Editing a nanobody against a DUF3168 domain-containing protein from Winkia

Target sequence, possibly one domain of the Winkia protein: MRPGGTAKDLQETLARLLADAAVAEYAEQYDQLSLPPVFFNRFPPKPDTAILITVYDRLPVRNPNLEGCRVWKVQARCRARVSAAPLAEAVEDALVGDQKAPNIAHVSEPTRLPLGPDQTGRDELSLNFTIVTNH

Starting nanobody sequence: EVQLVESGGGLVQAGGSLRLFCAASGFTVSSYTMAWLRQAPGKRREWVALIYTSGIILYADSVKDRFTISRDNAKNTVSLQMNSLKPEDTAIYFCARLPSRDDRLWGQGTQVTVSS

The site has a largely nonpolar centre, formed by target loop residues Ala22, Val23, Leu35 and Pro36 and target helix residues Pro86, Leu87 and Ala90, with polar and charged residues around it. The nanobody meets it with its three binding loops (CDR1, CDR2 and CDR3) and part of its framework. The structures and outcomes given here are a model's predictions, plausible but never checked by measurement.

Each design is made from the incumbent, the best design so far, and compared with it. Numbering runs sequentially along each chain, and residues belong to the nanobody unless labelled as the target's.

1. What happens with p.Leu58Arg in CDR2 and p.Pro99Ser in CDR3? Result: The pair is predicted to weaken binding greatly, so the starting design stays. Leu58 originally rests against target Pro86 and Leu87, and Pro99 against target Ala22. The edited nanobody cannot be placed reliably, so its contacts are unknown. A charged arginine probably suits the nonpolar helix patch poorly, though either edit could contribute.

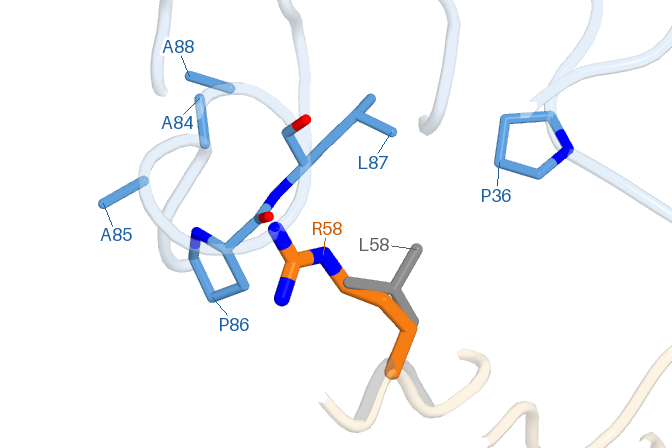
The p.Leu58Arg edit is laid onto the earlier pose near target Pro86 and Leu87, with the old side chain gray, the new one orange and target residues blue. Throughout, dashed lines are the polar contacts of just the one model drawn; the text follows the consensus of the predictions, so the two can differ.

2. How do p.Ile57Val and p.Leu58Lys fare together in CDR2? Result: They are predicted to weaken binding sharply and are dropped. Ile57 only grazes target Pro86, whereas Leu58 sits against target Pro86 and Leu87. No dependable complex emerges for the variant. Since valine is a mild change at a marginal contact, the charge at position 58 is the likelier cause.

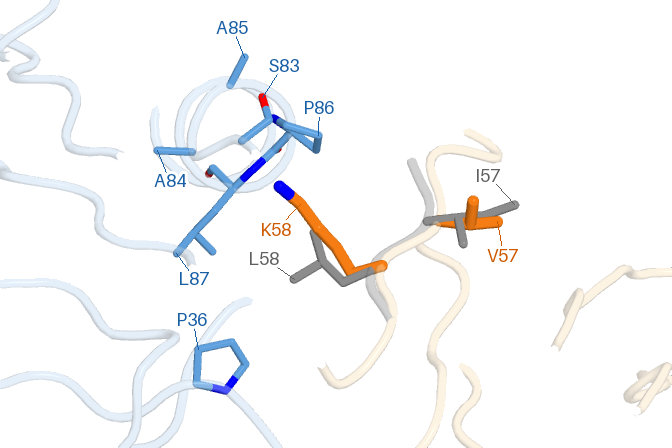
The p.Leu58Lys and p.Ile57Val edits are overlaid on the earlier pose beside target Pro36, Pro86 and Leu87.

3. What follows from p.Ile57Leu in CDR2 with p.Leu98Val in CDR3? Result: This design is predicted to weaken binding, and the incumbent stands. Position 57 skims target Pro86 either way. Leu98 contacts target Ser34 and Leu35, but the shorter valine keeps only the latter, suggesting that reach matters. Contacts also shift elsewhere, including the loss of a backbone hydrogen bond from Arg45 to target Gln32, so the cause is uncertain.

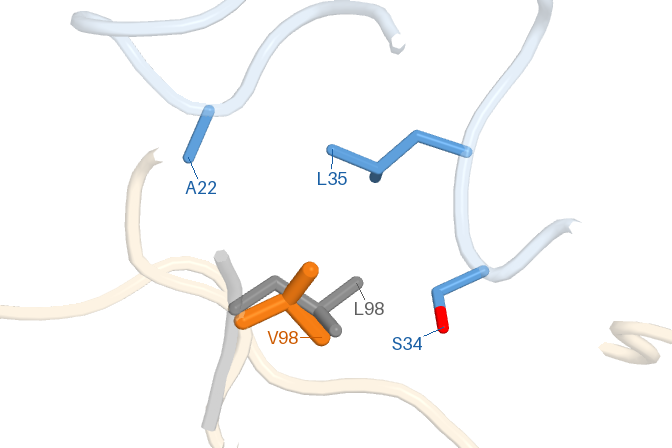
The p.Leu98Val edit is shown with target Ala22, Ser34 and Leu35.

4. What do p.Tyr52Leu in CDR2 and p.Ser100Gln in CDR3 do? Result: Binding is predicted to weaken greatly, and neither is kept. Tyr52 lies against target Val23 and Ala90 and hydrogen-bonds to the backbone of the former, while Ser100 merely brushes target Ser34. The variant has no trustworthy placement. Leucine lacks both the ring and the hydroxyl of tyrosine, which plausibly explains the loss, although the edit is not tested alone.

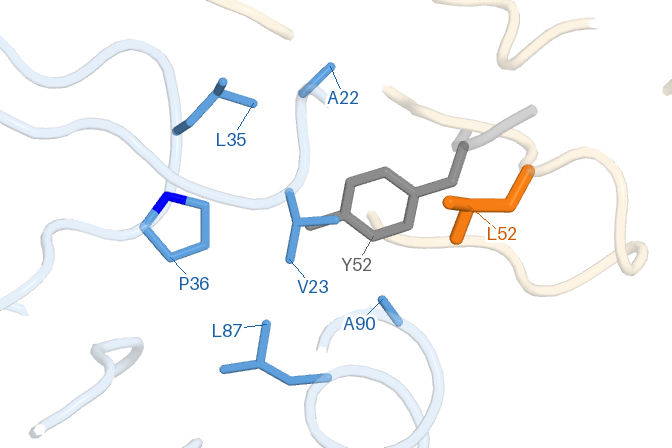
The p.Tyr52Leu edit appears among target Val23, Pro36 and Ala90.

5. What comes of p.Ser54Arg in CDR2 with p.Pro99Met in CDR3? Result: The pair is predicted to strengthen binding, and this design becomes the incumbent. Ser54 hardly reaches target Asp93, but the longer, positive arginine lies against it and forms a salt bridge. Met99 trades proline's packing against target Ala22 for glancing contact with target Ala19 and Ala22. The salt bridge is an appealing explanation, but the two edits cannot be separated here.

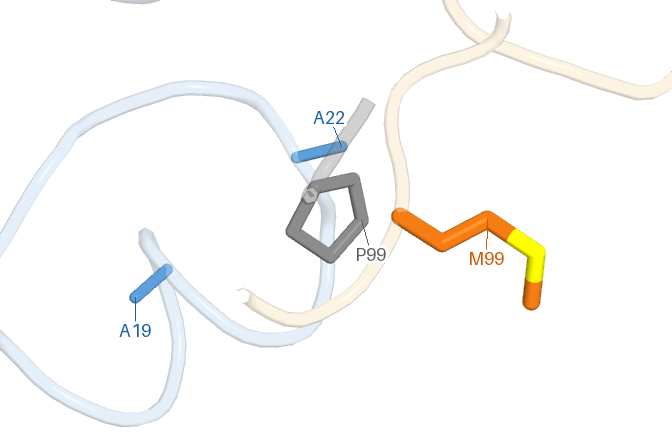
The p.Pro99Met edit is shown near target Ala19 and Ala22.

6. How does the nanobody respond to p.Tyr52Asn in CDR2 and p.Arg101Ala in CDR3? Result: A large weakening of binding is predicted, so both are discarded. Arg101 has only faint contact with target Glu25 and Ala27, whereas Tyr52 supplies packing and the hydrogen bond to target Val23. The new contacts cannot be read with confidence. Asparagine can hydrogen-bond, but is probably too short to stand in for tyrosine, and losing Arg101 may add to the cost.

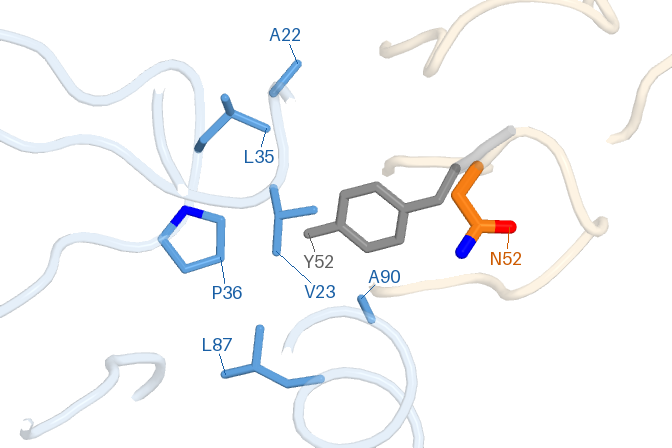
The p.Tyr52Asn edit is superimposed on the earlier pose near target Val23 and Ala90.

7. What does p.Leu50Phe in CDR2 do alone? Result: It is predicted to weaken binding severely and is not retained. Leu50 sits against target Leu35, and with phenylalanine the model finds no convincing arrangement. Both side chains are hydrophobic, so the likely problem is fitting a larger, rigid ring into this space.

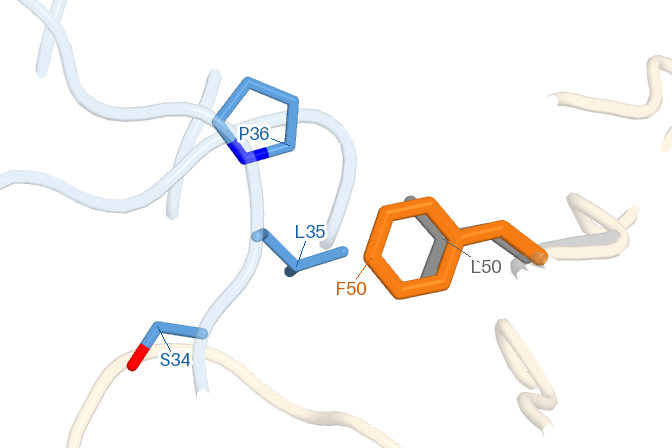
The p.Leu50Phe edit is drawn with target Ser34, Leu35 and Pro36.

8. What is the effect of p.Met99Gly in CDR3? Result: The edit is predicted to strengthen binding and joins the incumbent. Methionine grazes target Ala19 and Ala22, and glycine does the same while also brushing target Asp20. These contacts explain little. Removing a bulky, poorly used side chain, or freeing the backbone, may let the loop settle more comfortably.

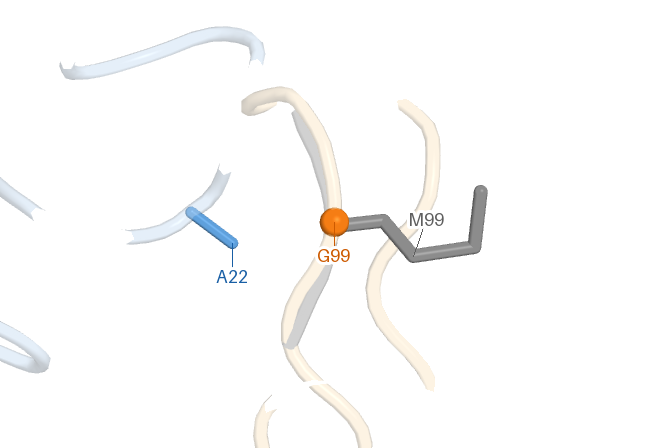
The p.Met99Gly edit appears beside target Ala22.

9. How does p.Thr33Ile in CDR1 play out? Result: Binding is predicted to weaken greatly, so threonine stays. Thr33 hydrogen-bonds to the backbone of target Ala22, while the isoleucine variant has no reliable bound position. Isoleucine keeps the branched shape but is larger and has no hydroxyl, so the lost bond, the added bulk or both may be responsible.

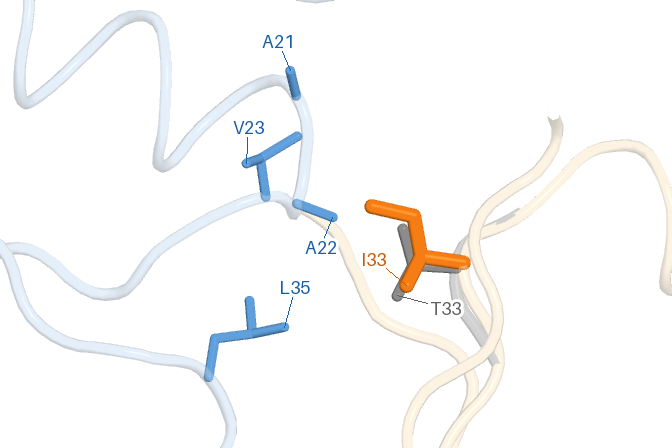
The p.Thr33Ile edit is laid onto the earlier pose near target Ala21, Ala22 and Val23.

10. What about p.Thr33Tyr in CDR1 with p.Ser100Tyr in CDR3? Result: Together they are predicted to weaken binding sharply, leaving the incumbent unchanged. Ser100 lightly touches target Ala19 and Asp20, Thr33 bonds to target Ala22, and the variant's placement is too uncertain to interpret. Tyrosine carries its hydroxyl much farther out than threonine and probably cannot make the same bond, though bulk at position 100 may also matter.

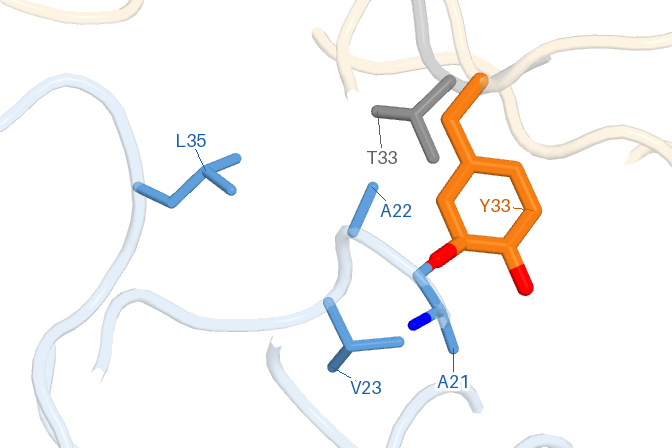
The p.Thr33Tyr edit is shown with target Ala22, Val23 and Leu35.

11. What changes with p.Leu98Tyr in CDR3? Result: Predicted binding is about the same, and the incumbent keeps leucine. Tyrosine preserves the packing against target Ser34 and Leu35 and adds a hydrogen bond to the backbone of the former. Meanwhile, Arg101 gains contact with target Ala19 but nears the like-charged target Arg16. That repulsion, or the cost of taking a hydroxyl out of water, may offset the gains.

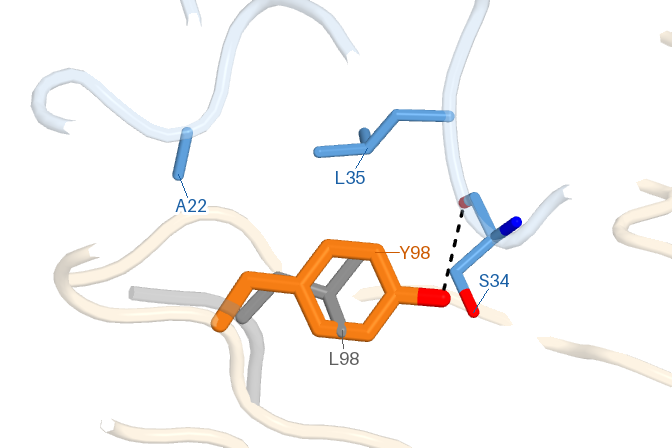
The p.Leu98Tyr edit is drawn beside target Ser34 and Leu35.

12. What follows from p.Thr33Ser in CDR1 and p.Arg54Ser in CDR2? Result: The combination is predicted to weaken binding greatly and is set aside. In the incumbent, Thr33 bonds to target Ala22 and Arg54 pairs with target Asp93. The variant yields no credible complex. Ser54 cannot form a salt bridge, and Ser33 keeps a hydroxyl but lacks the methyl group that may help orient it. Either loss could matter.

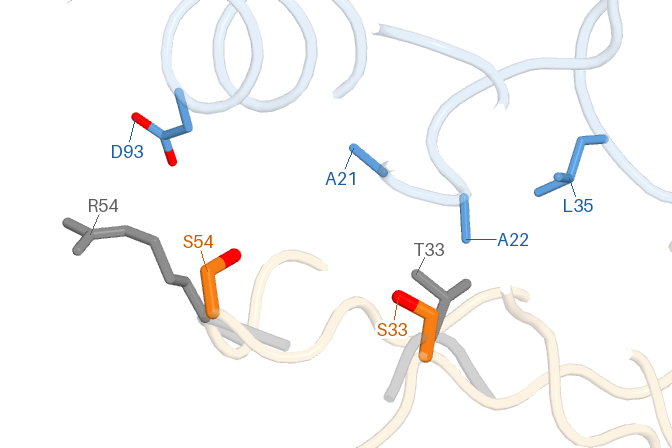
The p.Thr33Ser and p.Arg54Ser edits are shown with target Ala22, Leu35 and Asp93.

13. How do p.Thr53Arg in CDR2 and p.Leu98Phe in CDR3 fare? Result: They are predicted to strengthen binding, and both are carried forward. Thr53 has no consistent partner, and Arg53 just reaches target Ala21. Phe98 retains leucine's contacts with target Ser34 and Leu35. Elsewhere, Thr33 gains packing against target Ala22 and Arg101 against target Ala19, while Trp47 loses a backbone hydrogen bond with target Leu33. Phenylalanine may cover the loop well without a hydroxyl to bury, but neither edit can take sole credit.

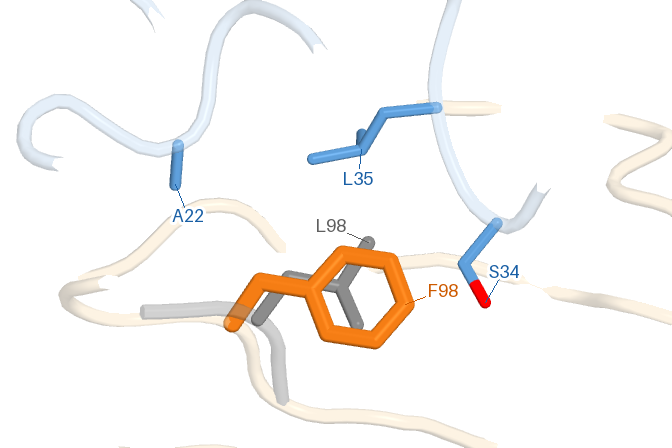
The p.Leu98Phe edit appears with target Ala22, Ser34 and Leu35.

14. What do p.Arg54Ser in CDR2 and p.Gly99Ala in CDR3 do? Result: Binding is predicted to be essentially unchanged, so the incumbent stays. Ser54 gives up the salt bridge to target Asp93, and Ala99, like glycine, only skims target Asp20 and Ala22. Backbone hydrogen bonds appear from Trp47 to target Leu33 and from Arg101 to target Ala19, and may compensate. The salt bridge seems dispensable here, which points toward p.Thr33Ser as the main problem in design 12.

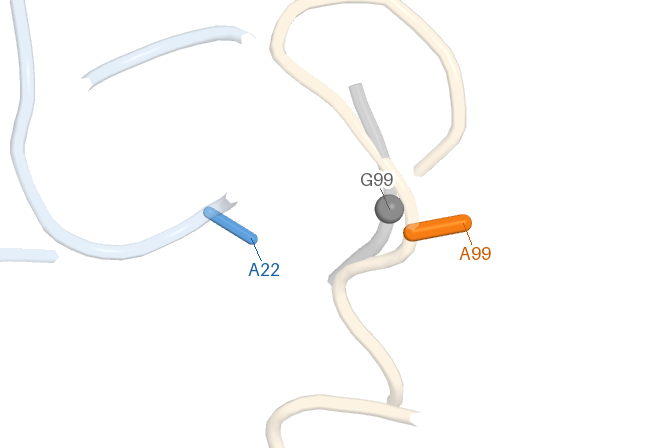
The p.Gly99Ala edit is shown next to target Ala22.

15. What happens with p.Leu50Ser in CDR2 and p.Arg101Ser in CDR3? Result: Predicted binding weakens greatly, and neither edit is adopted. In the incumbent, Leu50 rests against target Leu35 and Pro36, while Arg101 lies along target Arg16 and Ala19 and forms a salt bridge with target Asp20. The variant cannot be positioned dependably. Small, polar serine probably replaces neither the hydrophobic contact nor the charge pair.

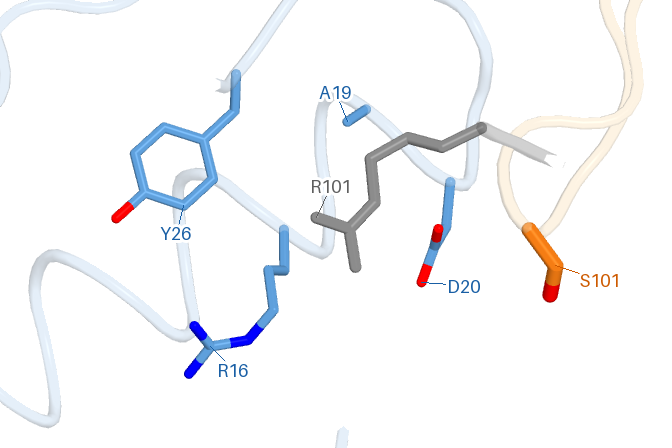
The p.Arg101Ser edit is overlaid on the earlier pose near target Arg16, Ala19 and Asp20.

16. What comes of p.Leu58Asn in CDR2 with p.Arg101Ser in CDR3? Result: This design is predicted to weaken binding by a wide margin, and the incumbent holds. Where leucine packs against target Leu87, asparagine only brushes it and target Thr49. Ser101 loses arginine's contacts, including the salt bridge to target Asp20. Leu50 also loses its packing against target Pro36, and Tyr52 its hydrogen bond to target Val23, suggesting that the pair unsettles the wider interface.

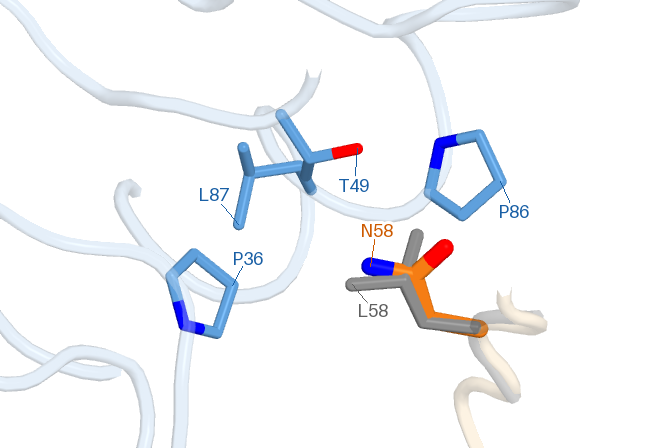
The p.Leu58Asn edit is drawn with target Thr49, Pro86 and Leu87.

The best design overall is design 13, which differs from the start by p.Thr53Arg, p.Ser54Arg, p.Leu98Phe and p.Pro99Gly. Together these edits are predicted to strengthen binding greatly, and the interface is modelled with confidence.

Final nanobody sequence: EVQLVESGGGLVQAGGSLRLFCAASGFTVSSYTMAWLRQAPGKRREWVALIYRRGIILYADSVKDRFTISRDNAKNTVSLQMNSLKPEDTAIYFCARFGSRDDRLWGQGTQVTVSS

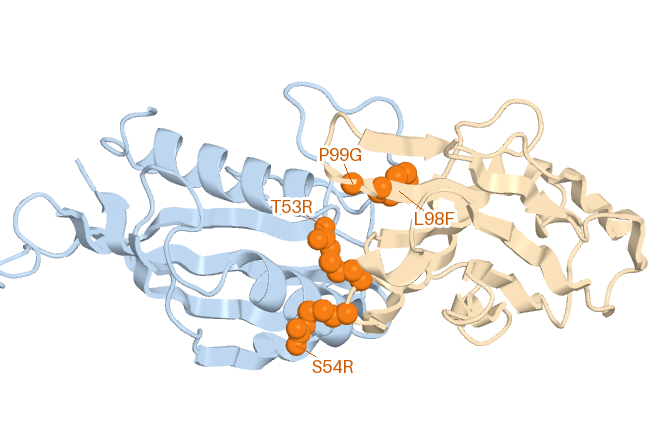
The whole final complex is shown with the target pale blue, the nanobody pale orange and the side chains that differ from the start as orange spheres.

What does this target want from a binder? The predictions favor a closely fitted nonpolar centre, with Leu50 against target Leu35 and Pro36, Leu58 against target Leu87, and a large hydrophobic residue at position 98 over target Ser34 and Leu35. Phenylalanine fills that position in the best design, with leucine and tyrosine also tolerated. Thr33 and Tyr52 combine packing with hydrogen bonds to the backbone of target Ala22 and Val23, respectively. Trp47 and Ile56 add further packing, though no edit tests them.

Around that centre, the favored design sets arginines against acidic residues: Arg44 with target Asp31, Arg54 with target Asp93, Arg101 with target Asp20 and Arg104 with target Glu25. Their individual value is less certain, since Arg54 appears replaceable, Arg101 is only changed alongside central residues, and the others are untested. At position 99, the predictions prefer glycine to methionine. They argue against charged or polar residues at position 58, a bulkier or small polar residue at position 50, a shorter one at position 98, and replacing Thr33 or Tyr52, although several of these lessons rest on paired edits.